# Side-chain preferences at a nanobody interface with an aldehyde-activating protein

## The target and its site

The target is an aldehyde-activating protein from Pseudomonadota, possibly a single domain of it. The site combines strand residues with a short helix and loops that include both ends of the chain. The binder is a 117-residue nanobody that meets this surface with its three CDR loops and part of its framework. All structures and binding outcomes described here are computed, not measured.

Target sequence: MNVTGGCLCKAVRFEIAAAPITARTCWCRLCQYVGAGSATVNVVFPKSAAKVTGSSAVYRCIADSGAHMNRSFCATCGTHLFSEAEERPHLLIVRAGTLDDPEIGKPEMTIWTKTAPSWACFDPALPQHEGPAPPAK

Starting binder: QVQLQESGGGLVQAGGSLRLSCKASGITDSIRITTWYRQAPGKERELVALISRDGDKYTVDSVKGRFTISRDNVQNTVYLEMNNLKPEDTAVYYCNALDGITLGEYWGQGTQVTVSS

In silico complex, binder last:
């Protein structure tokens, strides 16, 4: 599978030679800042399968999970594209809205529901977690 | 709690074939992507092929048409069939698995493939 996408102005483009590992709707507060009043849908890929063209700006922060996150966005059009945890360098997280085919980003669970506003709507068919996704057993 | 074991490597003459196996054991039901990498002496590890749980496949252009990745879900084994081998295919081949729940990464120990001219 070859997944493609980029920012609104197309200055940053990507190709990923893999299906997603998973996709998640995240209601943590930092993801709400990215989602402009909503959650983000974060699509997880093996970083080794990704090729990115163009340059993006990077905002470094600490996520609610405690991870050291590099959040990439297009400096020209403002589109948020990627996040990468320094603790998990094998992963590239892509914002579902940047996918050329957004159906690839269908979420499999909702996380950080504890910090969602009271008016948030959750897909009742999906597993929900108050904090991060559960750890490996 | 996943262990990966590669097998099937060896010495082969150019033009020959090998089939590598990557058998997964432990708690494997959340593994979403299995990938074959290779690393030649003095070079960085590179992606060769990958297969998703749903059967989506990718093979890099340098081996496309010669290498085929497949999986047997009953045996929890992913195969790399390598045909028309060339000396530049000489490398240690590593199996990698990515978990869709924990997002963790597992590696095998590697199997040597040596292609003589």
């Amino acid at each position: 599978m070859n997944v493609t996408g980029g920012c609104l102005c197309k200055a940053v483009r990507f190709e990923i030679a893999a299906a997603p590992i998973t996709a998640r709707t995240c209601w943590c507060r930092l993801c709400q800042y990215v989602g402009a009043g909503s959650a983000t849908v974060n699509v997880v890929f093996p970083k080794s399968a990704a090729k990115v063209t163009g340059s993006s700006a990077v905002y470094r922060c600490i996520a609610d999970s405690g991870a050291h996150m590099n959040r990439s966005f297009c400096a020209t059009c403002g589109t948020h594209l990627f996040s990468e945890a320094e603790e998990r360098p094998h992963l590239l997280i892509v914002r579902a809205g940047t996918l050329d085919d957004p159906e690839i980003g269908k979420p499999e669970m909702t996380i950080w529901t504890k910090t969602a506003p009271s008016w948030a709507c959750f897909d009742p068919a999906l597993p929900q977690h108050e904090g991060p996704a559960p750890p490996a057993k | 709690q996943v262990q990966l074991q590669e097998s099937g490597g060896g010495l082969v003459q150019a033009g020959g074939s090998l089939r590598l196996s990557c058998k997964a054991s432990g708690i494997t039901d959340s593994i979403r992507i299995t990938t074959w990498y290779r690393q030649a002496p003095g070079k960085e590890r590179e992606l060769v092929a990958l297969i998703s749980r749903d059967g989506d496949k990718y093979t890099v252009d340098s081996v496309k048409g010669r290498f085929t990745i497949s999986r047997d879900n009953v045996q929890n084994t992913v195969y790399l069939e390598m045909n028309n081998l060339k000396p530049e295919d000489t490398a240690v081949y590593y199996c990698n698995a990515l978990d869709g729940i924990t997002l963790g990464e597992y590696w095998g120990q590697g199997t040597q493939v040596t292609v003589s001219s």

Residues are numbered sequentially along each chain, without an antibody numbering scheme. Each variant is made from, and compared with, the best design so far, called the incumbent.

## CDR3 against the target's strands

The first variant is G100->Y, at a CDR3 glycine whose backbone hydrogen-bonds to target R24. The predicted verdict is greatly reduced binding. The tyrosine keeps that bond and adds packing against target I21 and T22, so the contacts do not explain the loss. The loop may need glycine's small size or backbone freedom.

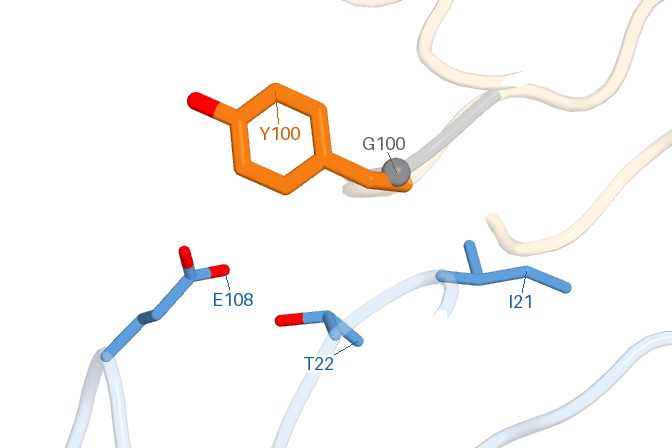
G100->Y beside target I21, T22 and E108, with the old side chain gray, the new one orange and target residues blue. Here and below, any dashes link polar atoms that lie close in one sampled model; the text counts only contacts that most of the models share.

L103->G removes a side chain that lies against target R24, V44 and L91, at a position whose backbone bonds to target H90. In silico, this should lower affinity sharply. The variant cannot be placed on the target with confidence, which suggests that the leucine is a hydrophobic anchor.

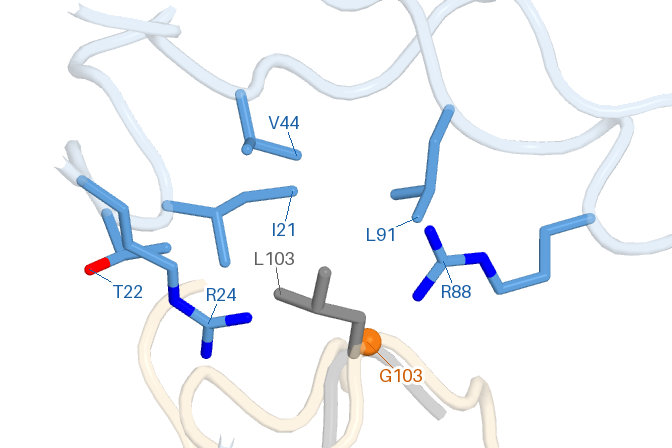
L103->G laid onto the incumbent's pose, near target R24, V44 and L91.

## CDR2 and the target's N-terminal region

D56->M replaces a CDR2 aspartate that only grazes target M1 and A19. With this substitution, the binder is predicted to hold the target more loosely. Methionine rests against target M1, A18 and A19, but the extra contact may not repay the loss of a polar group at a probably exposed edge.

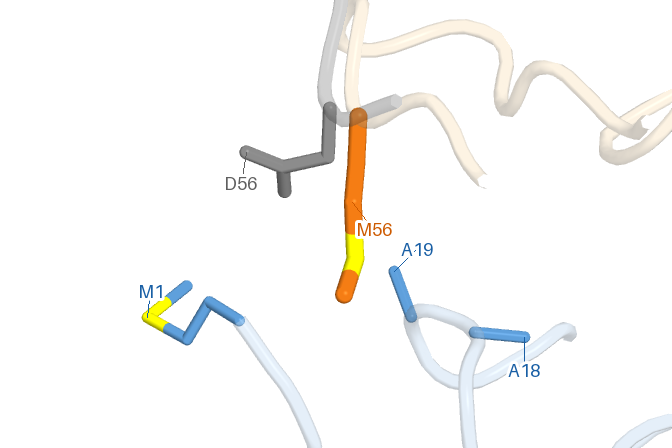
D56->M with target M1, A18 and A19.

K57->L and Y58->W come together, at a lysine that scarcely reaches target M1 and a tyrosine lying against target A17. For this pair, predicted binding goes down steeply. L57 forms a backbone-to-backbone hydrogen bond with target M1, and W58 still touches A17. These contacts give no clear cause, and neither substitution can be blamed alone.

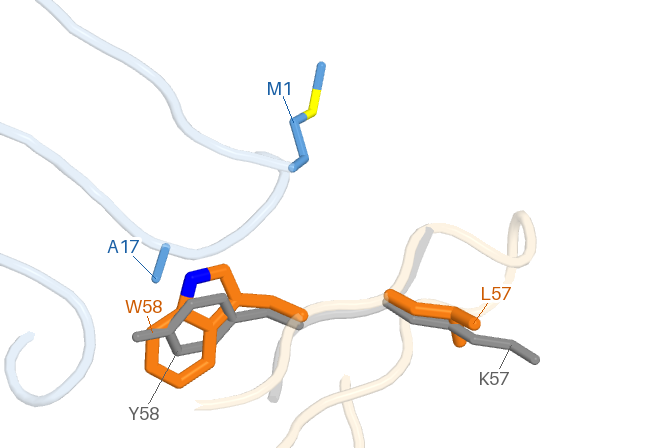
K57->L and Y58->W with target M1 and A17.

## CDR3 around target H90

L98->V shortens a side chain that touches target I21, P46 and H90. Edited this way, the binder is expected to bind more strongly, and the variant becomes the incumbent. Valine keeps I21 and H90 but gives up P46, while binder D56 settles against target A19. A side chain branched at its β-carbon may fit this space better or steady the loop's base.

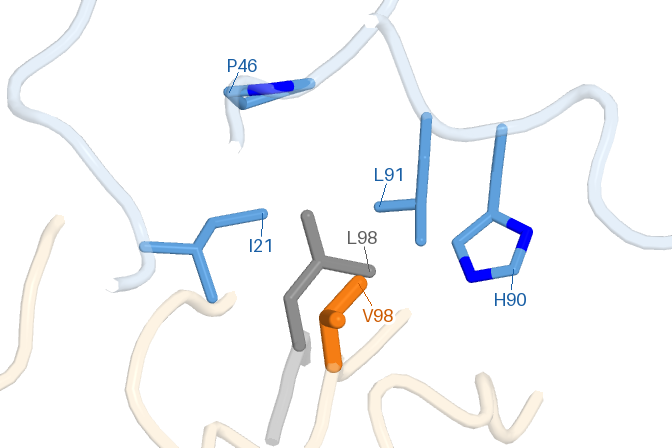
L98->V among target I21, P46, H90 and L91.

The next variant pairs V98->I with G104->D. The valine contacts target I21 and H90, and the glycine only brushes H90. The computed verdict is improved binding, so both are carried forward. I98 keeps the valine's partners and D104 forms a salt bridge with target R88, although binder D56 loses contact with target M1. The new charge pair is a plausible cause, but this variant does not isolate it.

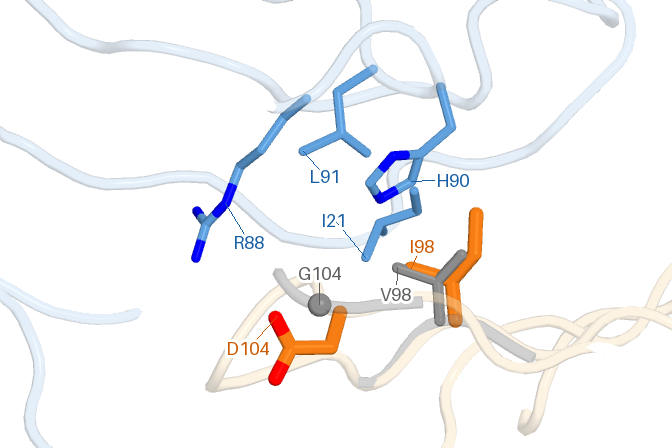
V98->I and G104->D with target I21, R88 and H90.

I98->V is then combined with L103->Y. The isoleucine sits against target I21 and H90, and the leucine against target V44 and L91. In silico, the pair should lower affinity greatly. No reliable pose emerges. Since valine has already been tolerated at 98, suspicion falls on the tyrosine, which may be too bulky for the leucine's place.

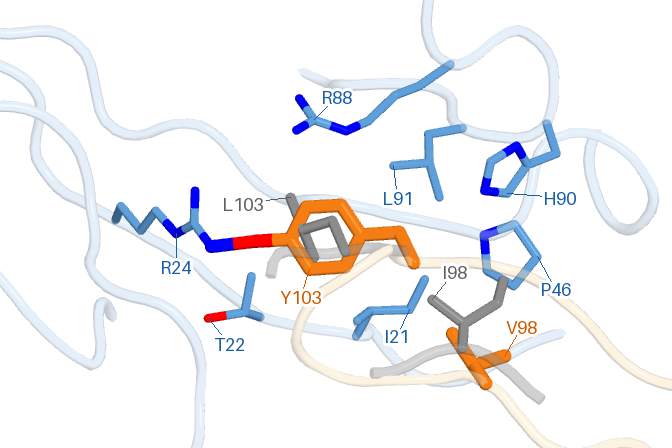
I98->V and L103->Y near target I21, R24, H90 and L91.

L103->N alone alters the side chain facing target V44 and L91. With asparagine there, the binder is predicted to bind far more loosely. Its placement is uncertain. Asparagine is close to leucine in size, so its polar amide is the likely mismatch with these nonpolar partners.

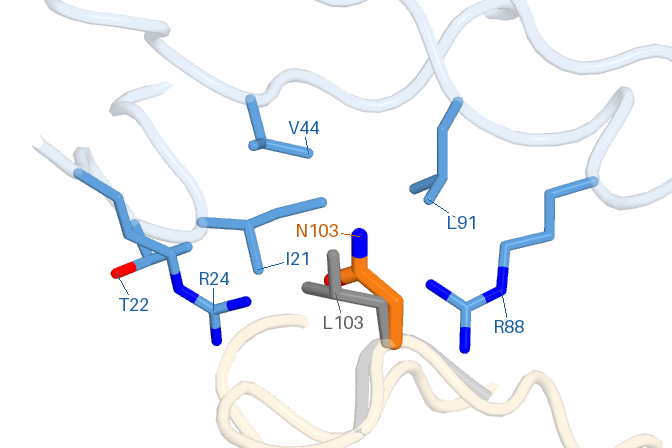
L103->N laid onto the incumbent's pose, near target R24, V44 and L91.

I98->L and L103->D change both the contact with target I21 and H90 and that with target V44 and L91. Here predicted binding falls by a wide margin. The model finds no dependable arrangement. Burying a carboxylate against nonpolar residues would be costly, though the return to leucine at 98 may also contribute.

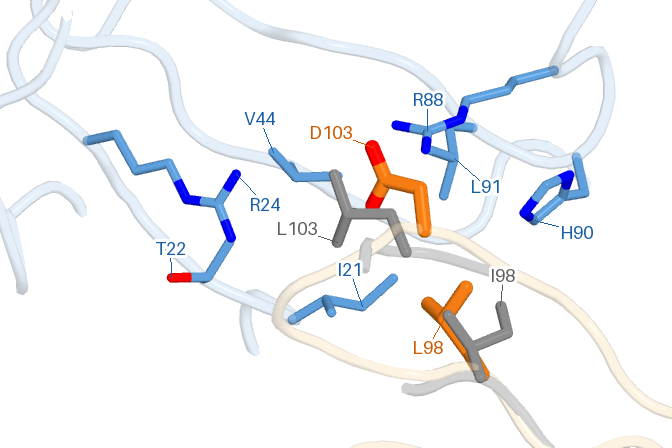
I98->L and L103->D laid onto the incumbent's pose, near target I21, V44, H90 and L91.

S30->R, at a CDR1 serine just within reach of target A136, accompanies L103->Q at the contact with target V44 and L91. So edited, the binder is expected to bind much less strongly. R30 meets A136, while Q103 keeps the leucine's contacts and adds target T22. Elsewhere, binder G100 loses its bond to target R24, and binder L47 and D56 lose target S48 and A19, respectively. A polar group at 103 may unsettle the interface, but the two effects are not separated.

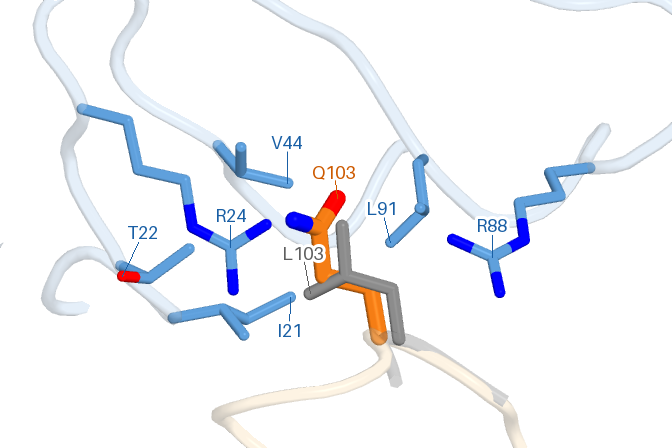
L103->Q with target T22, R24, V44 and L91.

L103->K puts a long, charged side chain in place of the leucine against target V44 and L91. The modelled verdict is severely reduced binding. No trustworthy pose is found. Lysine's hydrocarbon stem apparently cannot stand in for leucine, perhaps because its charge would lie near a nonpolar patch and target R24.

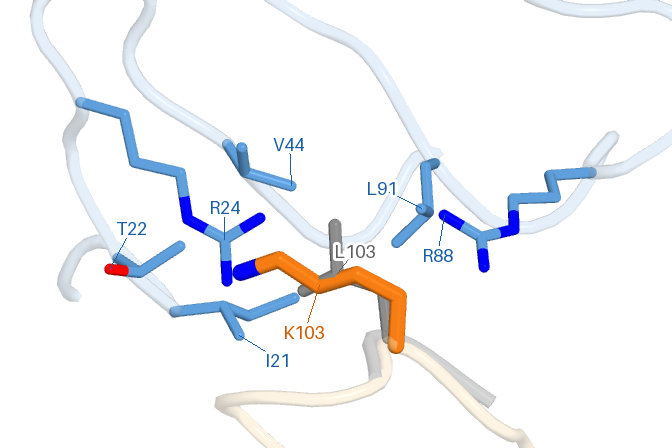
L103->K laid onto the incumbent's pose, near target R24, V44, R88 and L91.

## CDR2 around target A17

Y58->T replaces the aromatic ring resting on target A17. In silico, this should raise affinity, and the variant becomes the incumbent. Threonine still touches A17 and also hydrogen-bonds to its backbone, while binder D56 gains packing and a hydrogen bond to the backbone of target M1. A short hydroxyl-bearing residue probably lets CDR2 sit closer to these exposed backbone groups.

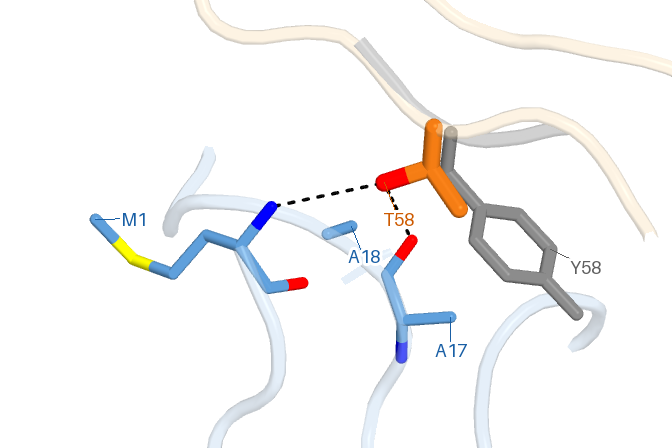
Y58->T with target M1, A17 and A18.

D56->L removes the aspartate that now bonds to the backbone of target M1 and lies against M1 and A19. With leucine in place, the binder is predicted to bind more loosely. Leucine cannot make that bond and retains only a marginal contact with A19. As with methionine, a nonpolar residue seems ill suited to this edge.

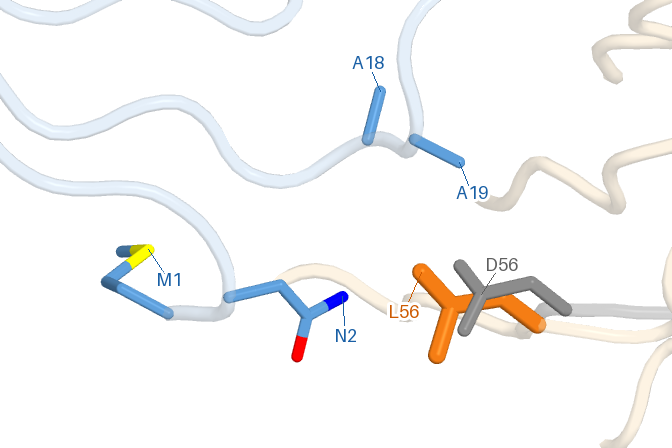
D56->L with target M1, N2, A18 and A19.

T58->K exchanges the threonine that touches target A17 and bonds to its backbone. For this substitution, computed binding goes down. Lysine keeps the packing but loses the bond, and binder D56 loses both its bond and its packing with target M1. The two CDR2 positions therefore appear to work together.

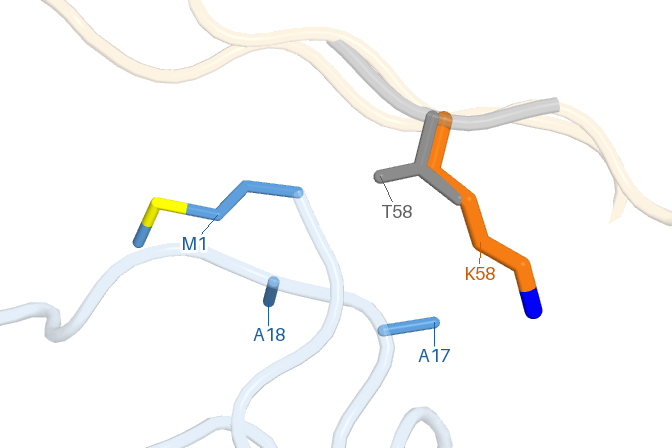
T58->K with target M1, A17 and A18.

## The target's C-terminal tail and the surface around I21

T102->D alters a CDR3 residue that lies against target P135 and A136 and bonds through its backbone to target R88. After this change, the binder is expected to bind about as strongly, and threonine stays. Aspartate keeps those contacts and adds a hydrogen bond to the backbone of A136, while binder I101 gains contact with P135 and A136. The tail may be too mobile for these additions to matter.

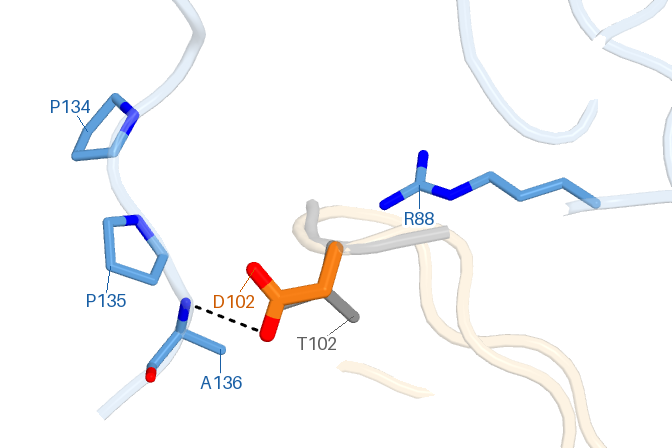
T102->D with target R88, P134, P135 and A136.

I98->V, now alone, trims the residue touching target I21 and H90. The predicted verdict is essentially unchanged binding, and isoleucine is retained. Valine reaches the same partners. This equivalence suggests that G104->D supplies the gain in its earlier pairing, and that L103->Y causes the loss in its own.

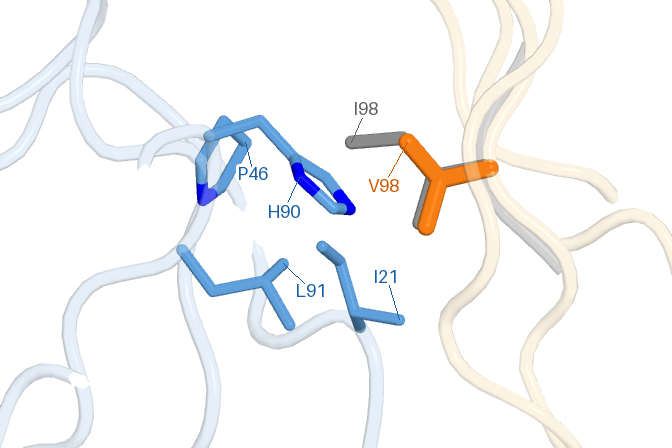
I98->V among target I21, P46, H90 and L91.

R32->N in CDR1 comes with L50->P in CDR2. The arginine touches target I21, bonds to its backbone and forms a salt bridge with target E108; the leucine touches target A18. In silico, the pair should lower affinity. N32 keeps both I21 interactions but lacks the salt bridge, and P50 still meets A18. Binder T58 loses its bond to target A17, while binder K57 gains a backbone bond to target M1. The missing charge pair, a proline-distorted CDR2, or both could be responsible.

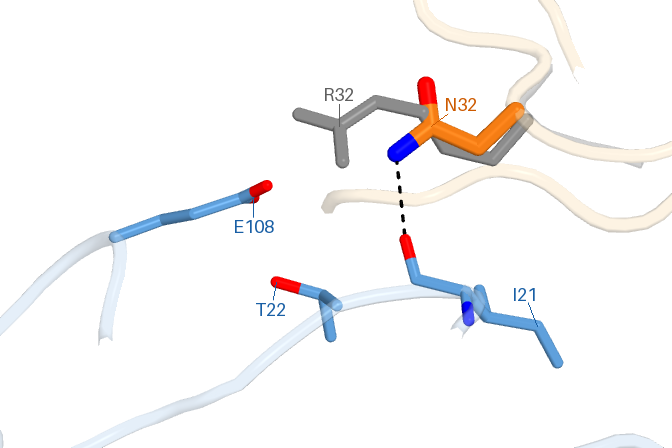
R32->N with target I21, T22 and E108.

G100->D adds a side chain to the glycine whose backbone bonds to target R24. With aspartate there, the binder is predicted to bind more loosely. The bond survives and D100 touches target I21, but its charge lies near that of target E108. Repulsion may contribute, although the loss with uncharged tyrosine points to a broader preference for glycine.

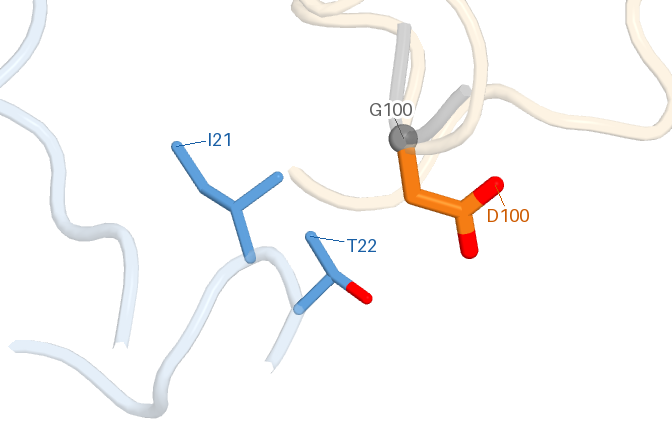
G100->D with target I21 and T22.

## The interface as a whole

The best design is the Y58->T variant, which differs from the start by Y58->T, L98->I and G104->D. It is predicted to bind far better than the starting nanobody, and its interface is modelled with confidence.

Final binder: QVQLQESGGGLVQAGGSLRLSCKASGITDSIRITTWYRQAPGKERELVALISRDGDKTTVDSVKGRFTISRDNVQNTVYLEMNNLKPEDTAVYYCNAIDGITLDEYWGQGTQVTVSS

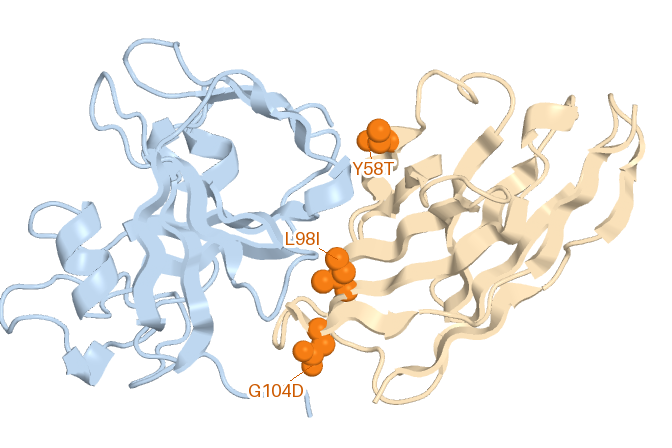
The final complex, with the target pale blue, the binder pale orange and the side chains that differ from the start as orange spheres.

The predictions favor a binder built around CDR3, with leucine at 103 against target V44 and L91 and glycine at 100 beside target R24. Position 98 prefers a β-branched hydrophobic residue, valine or isoleucine, against target I21 and H90. An aspartate at 104 suits target R88, and position 102 accepts threonine or aspartate. In CDR2, short polar side chains, D56 and T58, suit the backbone of target M1 and A17. Binder R32 is worth keeping opposite target E108, although it is never changed alone.

The same predictions argue against glycine, aromatic, polar or charged replacements at 103, tyrosine or aspartate at 100, nonpolar residues at 56 and long or bulky ones at 58. Added contacts alone are a poor guide: the favored side chains match the shape and polarity of the target surface they face.